Researcher: The target is a BrnT family toxin from Alphaproteobacteria: MDIEFDPAKDVANVAKHGLSLADAAEFDLSTAVVLVDDRFDYRETRYRAFGLVGGEARCLVFAVRGATIRAISYRRAHRKEIRRHGL

The starting nanobody, numbered sequentially along its chain, is: QVQLVESGGGLVQAGGSLRLSCAASGFTFGNRIFHWYRQAPGKEREWVAAIIDGNSVTHYADSVKGRFTISRDNAKNTVYLQMNSLKPEDTAVYYCNVVVFGRGISSSEYWGQGTQVTVSA

Modelled complex:
Amino acid sequence: MDIEFDPAKDVANVAKHGLSLADAAEFDLSTAVVLVDDRFDYRETRYRAFGLVGGEARCLVFAVRGATIRAISYRRAHRKEIRRHGL
Amino acid sequence: QVQLVESGGGLVQAGGSLRLSCAASGFTFGNRIFHWYRQAPGKEREWVAAIIDGNSVTHYADSVKGRFTISRDNAKNTVYLQMNSLKPEDTAVYYCNVVVFGRGISSSEYWGQGTQVTVSA
């Protein structure tokens, strides 16, 4: 199982959200609420996952290529999202 | 071994309707998201629609909204694409796809072989 990310996006994600894209490895996608990201790229489908990590609600945006997960953004979930997805 | 088998394609006149089926077989664990994609001659494959297995939430590409409906028969492991008001531009090979999300950061992706849809003017 592989996880990957753009190092430049990781630096930006840490600066903005205080979370590394590498920390996406802490997600369990089997128990997350996973949605298709409606703002799609013609070449790849993006997903948005909402789940708890250590009791805190998180939101991961990612793409899939075979067995590889490419993390795109990782942040704490907003209050509206927590309510909407039953977290 | 997951298998996806599409059916229901064919030749139809513009303005007509077709219903595609995607029969899934094999045993899969985890969250599942079913997609339809299509590929016209000389073009890249494009996403058409998605349905999330657990809660049946649907998503559509702008080009098909209001004309196409994705649905799932819970009892049969079958996903449908109802295509209405067909246009010649909808001519393509249509592919069923499923992404299965397992424990941790884990995914598997499976494709059908496709079914041809041809819409004549």

How does it sit?

Modeller: The structures and effects on binding are all computed, so treat them as plausible guesses rather than measurements. In CDR3, F101 nestles among target L29, V34, Y47, F62 and V64, and I105 lies against target I3, A25, L29 and I69. The nanobody's G102 and G104 make backbone hydrogen bonds to the target's D28–S30 stretch, while its S107 reaches target V64 and G66.

In CDR1, N31 bonds to the target backbone, and I33 and H35 meet target Y47. In CDR2, I52 touches target L35, and H59 meets target V36 and D38. Framework residue Y37 bonds to target T45.

Researcher: Does the nanobody mutation N31Q weaken binding?

Modeller: No, it is predicted to strengthen it. Glutamine keeps asparagine's hydrogen bonds to the backbone of target L29, S30 and A32, and also rests against S30. Its extra methylene probably adds contact without sacrificing the amide. This variant becomes the incumbent, the design to beat.

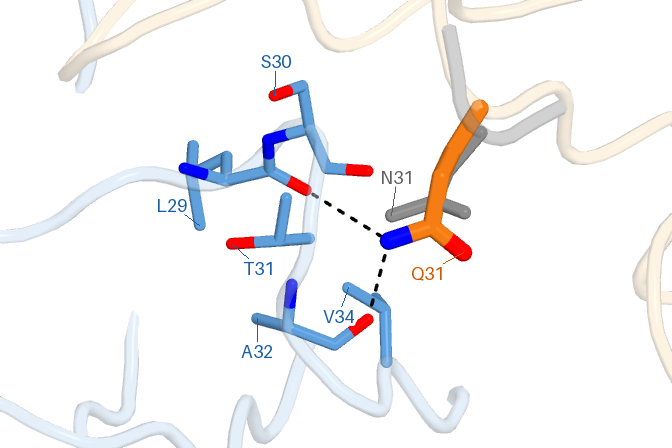
N31Q near target L29, S30 and A32, with the old side chain gray, the new one orange and target residues blue. These views use one predicted model apiece and draw its polar contacts as dashes; the description keeps to bonds found in a majority of the models.

Researcher: I'm worried F101Y might wreck binding. Should I be?

Modeller: Yes, binding is predicted to worsen sharply. Phenylalanine occupies the largely hydrophobic pocket of target L29, V34, Y47, F62 and V64. With tyrosine, the nanobody cannot be placed reliably, so the new contacts are unknown. The pocket may lack room or a partner for the hydroxyl.

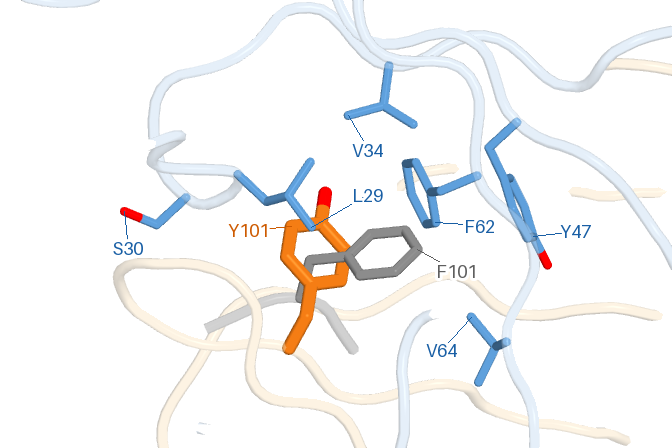
F101Y with target L29, V34, Y47, F62 and V64.

Researcher: Is I105N harmful or helpful?

Modeller: Very harmful, by the prediction. In the incumbent, isoleucine covers target I3, A24, A25, F27, L29 and I69. Asparagine trades these for a contact with target M1 and a hydrogen bond to A25's backbone, and several contacts with target S30 disappear too. An amide seems poorly suited to this greasy patch.

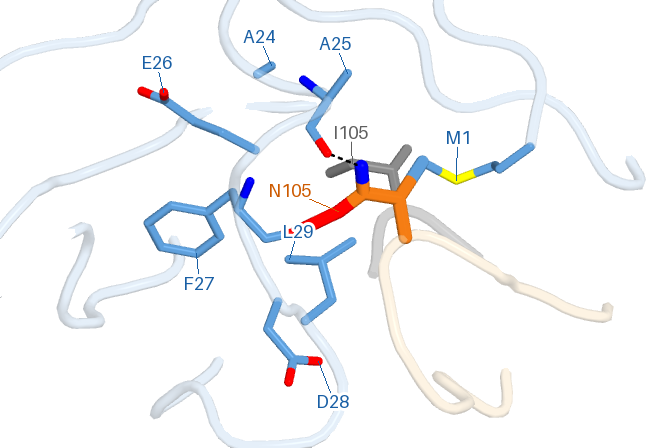
I105N with target M1, A25, F27 and L29.

Researcher: How does I52Y+G102A+S106T alter the way the nanobody recognises the target?

Modeller: Predicted recognition worsens. Residue 52 shifts from target L35 to V34, residue 102 keeps its backbone bond to target S30, and residue 106 remains peripheral. The nanobody's I105 also loses target L29. With simultaneous mutations, I cannot single out a culprit.

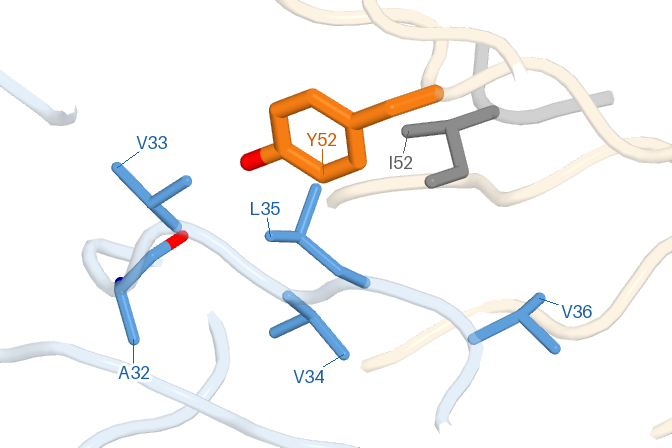
I52Y with target V34, L35 and V36.

Researcher: Is it correct to say that the G102V variant outperforms the incumbent?

Modeller: No, it is expected to underperform. The backbone bond to target S30 survives, but the nanobody's F29 and Q31 lose their contacts with that serine. Valine branches close to the backbone, which may disturb how the neighbouring loops settle.

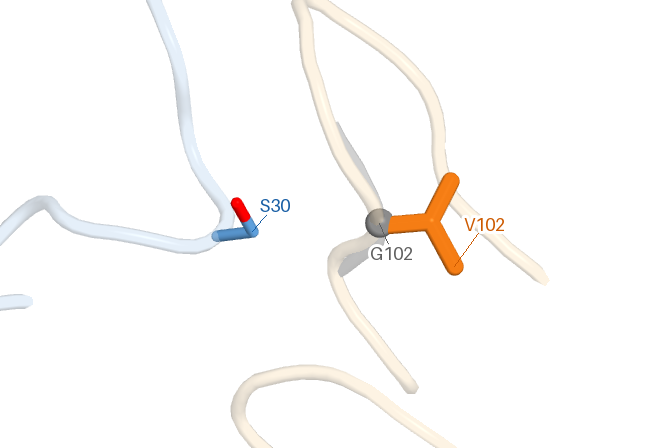
G102V beside target S30.

Researcher: Does G102Y+R103A+I105T weaken binding?

Modeller: No, modelled binding looks about the same. Residue 102 still bonds to target S30, and residue 103 only grazes the target before and after. Threonine at 105 covers less than isoleucine but retains target I3, A25 and I69, perhaps thanks to its similar branched shape. The nanobody's S107 gains a backbone bond to target A67. Gains and losses could be cancelling, and the N31Q design remains the incumbent.

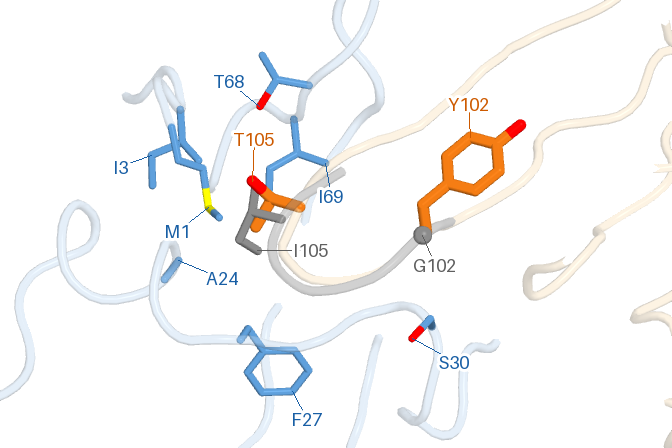
I105T and G102Y with target I3, S30 and I69.

Researcher: I'm worried about I33L. Should I be?

Modeller: Yes, weaker binding is predicted. Isoleucine touches target V34 and Y47, whereas leucine keeps only Y47, and the nanobody's Q31 loses its hold on target S30. The two side chains are isomers, so shape probably matters here as well as hydrophobicity.

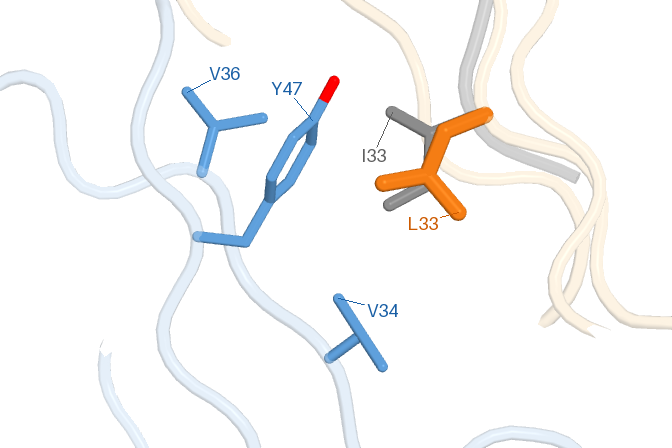
I33L with target V34, V36 and Y47.

Researcher: Is H59D harmful or helpful?

Modeller: Harmful, according to the prediction. Histidine lies against target V36, which the shorter aspartate hardly reaches. A negative charge near target D38 may also be unwelcome.

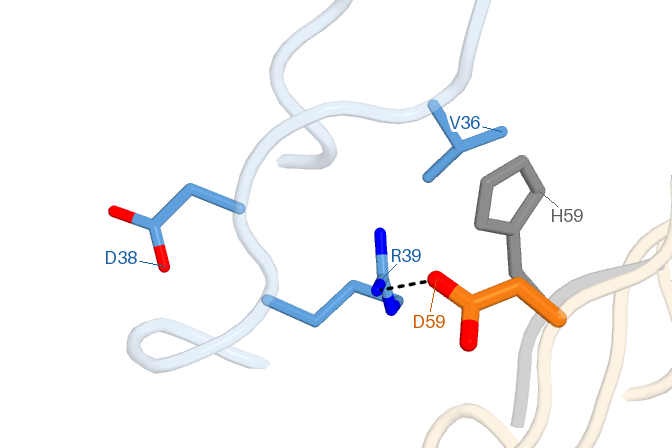
H59D with target V36, D38 and R39.

Researcher: How does G104F alter recognition?

Modeller: Computed recognition worsens. The backbone bonds to target D28 and L29 persist, and the ring even adds contact with D28, so the contacts don't explain it. Possibly the loop needs glycine's conformational freedom.

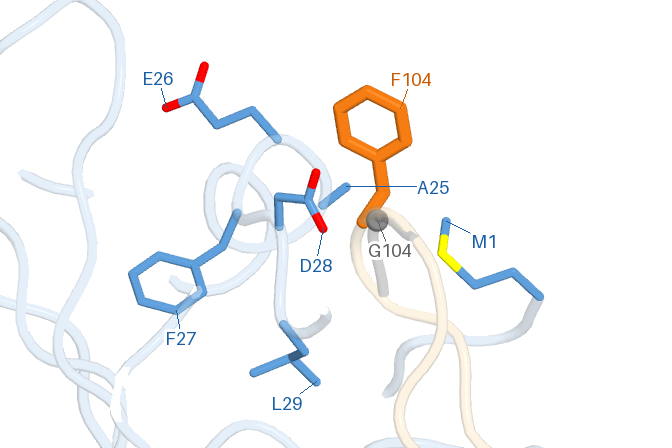
G104F with target F27, D28 and L29.

Researcher: Would you say I52T outperforms the incumbent?

Modeller: Yes, it is predicted to bind better. Threonine keeps isoleucine's contact with target L35, while the nanobody's V57 now reaches L35 and its A50 reaches target V36, although its S107 loses target I69. A smaller side chain may let CDR2 settle closer to this strand. The incumbent now carries N31Q+I52T.

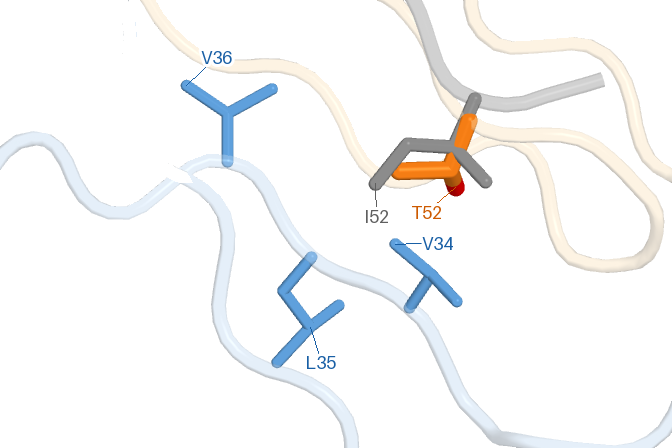
I52T with target V34, L35 and V36.

Researcher: Does Q31L weaken binding?

Modeller: Yes, in the prediction it does. In this incumbent, glutamine bonds to the backbone of target L29 and A32 and touches V34. Leucine keeps only the V34 contact, apparently giving up the hydrogen bonds for nothing in return.

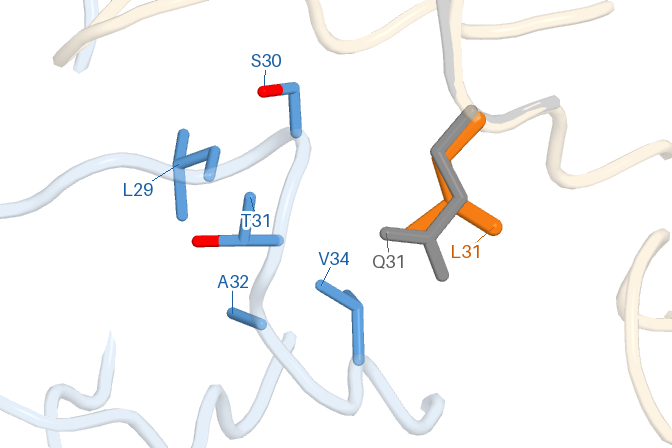
Q31L with target L29, A32 and V34.

Researcher: Should I worry about Q31I?

Modeller: No, it seems to leave predicted binding about level. Isoleucine loses the same hydrogen bonds, but touches target S30 as well as V34. That extra contact may compensate, which suggests the amide is useful but replaceable. The incumbent keeps glutamine.

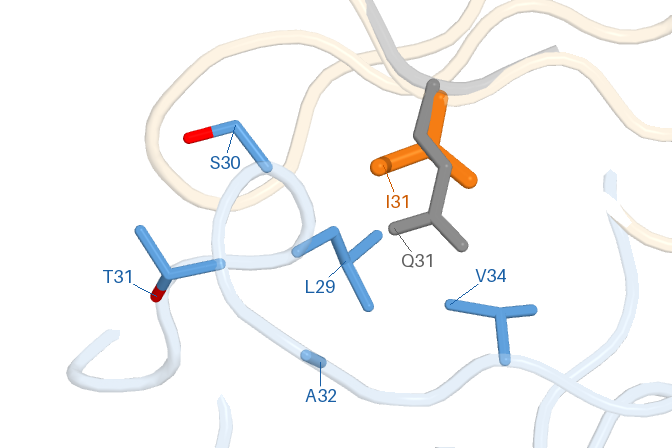
Q31I with target L29, S30, A32 and V34.

Researcher: Is T52M harmful or helpful?

Modeller: Predicted to be harmful. Methionine spreads beyond target L35 onto V34 and V36. However, the nanobody's V57 loses target L35, and its H59 loses both a bond to target V36's backbone and contact with D38. The longer side chain seems to crowd out its neighbours.

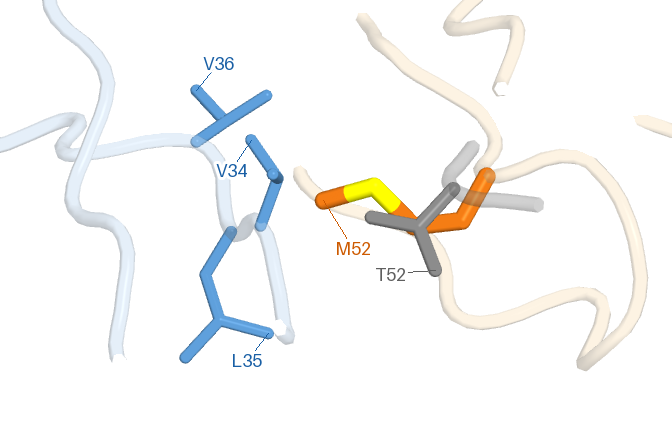
T52M with target V34, L35 and V36.

Researcher: How does S107V alter recognition?

Modeller: Modelled recognition improves. Serine touches target V64 and bonds to G66's backbone. Valine gives up that bond but rests against target V64, A67, T68 and I69, a largely nonpolar surface that plausibly suits its methyl groups. The gain comes despite the nanobody's I105 losing target A24, F27 and L29. The incumbent becomes N31Q+I52T+S107V.

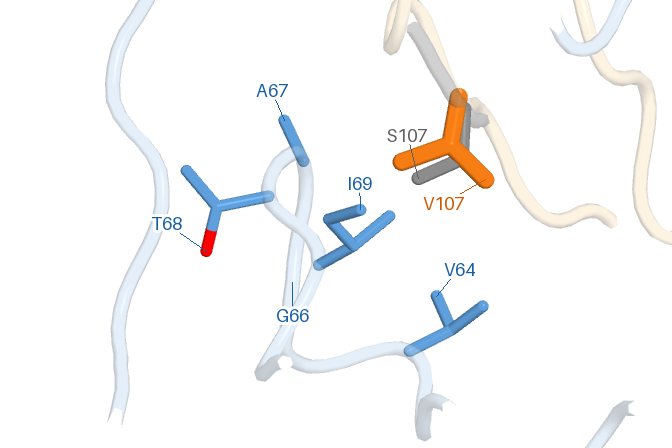
S107V with target V64, G66, A67, T68 and I69.

Researcher: Is it correct that G102N outperforms the incumbent?

Modeller: No, predicted performance is on par. The backbone bond to target S30 is unchanged. Elsewhere, the nanobody's V107 gains a backbone bond to target A67 while its F101 loses target V64, among other shifts that appear to balance out. The incumbent keeps glycine.

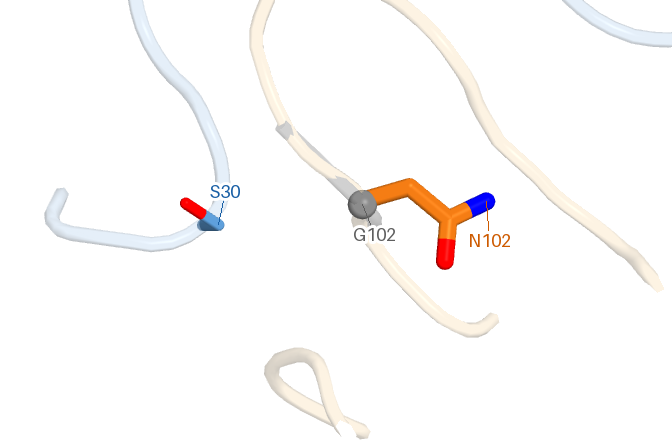
G102N beside target S30.

Researcher: Does Q31N+N55T+G102K weaken binding?

Modeller: No, it is expected to strengthen it. The restored asparagine keeps the bonds to target L29 and A32, touching S30 instead of V34. Residue 55 has no lasting target contact either way, and lysine at 102 preserves the backbone bond to target S30. The nanobody's I105 and V107 gain backbone bonds to target T68 and A67 respectively, while its T52 loses target L35. No single mutation can take the credit, but together they give a new incumbent.

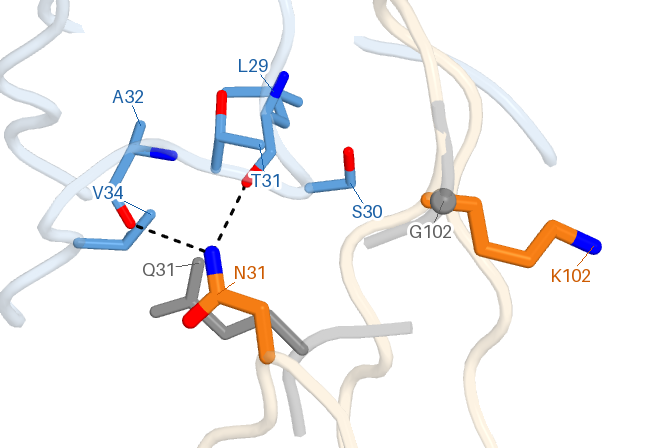
Q31N and G102K with target L29, S30, A32 and V34.

Researcher: Which design is best overall?

Modeller: That last variant, which is predicted to bind far better than the start, with a confidently modelled interface. Position 31 is back to asparagine, leaving I52T+N55T+G102K+S107V: QVQLVESGGGLVQAGGSLRLSCAASGFTFGNRIFHWYRQAPGKEREWVAAITDGTSVTHYADSVKGRFTISRDNAKNTVYLQMNSLKPEDTAVYYCNVVVFKRGISVSEYWGQGTQVTVSA

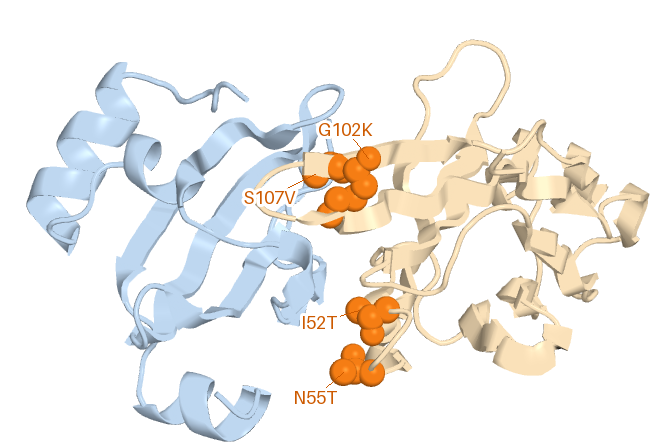
The final complex, with the target pale blue, the nanobody pale orange and side chains that differ from the start as orange spheres.

Researcher: What does this target want from a binder?

Modeller: The predictions favor a hydrophobic core: the nanobody's F101 in the pocket around target L29, V34, Y47 and F62, with I33 alongside. They also favor isoleucine at 105 against target I3, A25 and I69, though threonine passes in one combination, and valine at 107 against target V64.

Around that core, nanobody positions 102 and 104 supply backbone bonds to target D28–S30, with glycine preferred at 104 and more latitude at 102. Position 31 suits an amide that reaches the target backbone, or alternatively isoleucine. CDR2 does best with a compact threonine at 52 and histidine at 59, beside target L35–D38. The nanobody's H35 and Y37 provide hydrogen bonds in both the starting and final designs, but their importance is untested.

On these predictions, avoid tyrosine at 101 and asparagine at 105 above all, and also leucine at 31 or 33, methionine at 52, aspartate at 59, valine at 102 and phenylalanine at 104.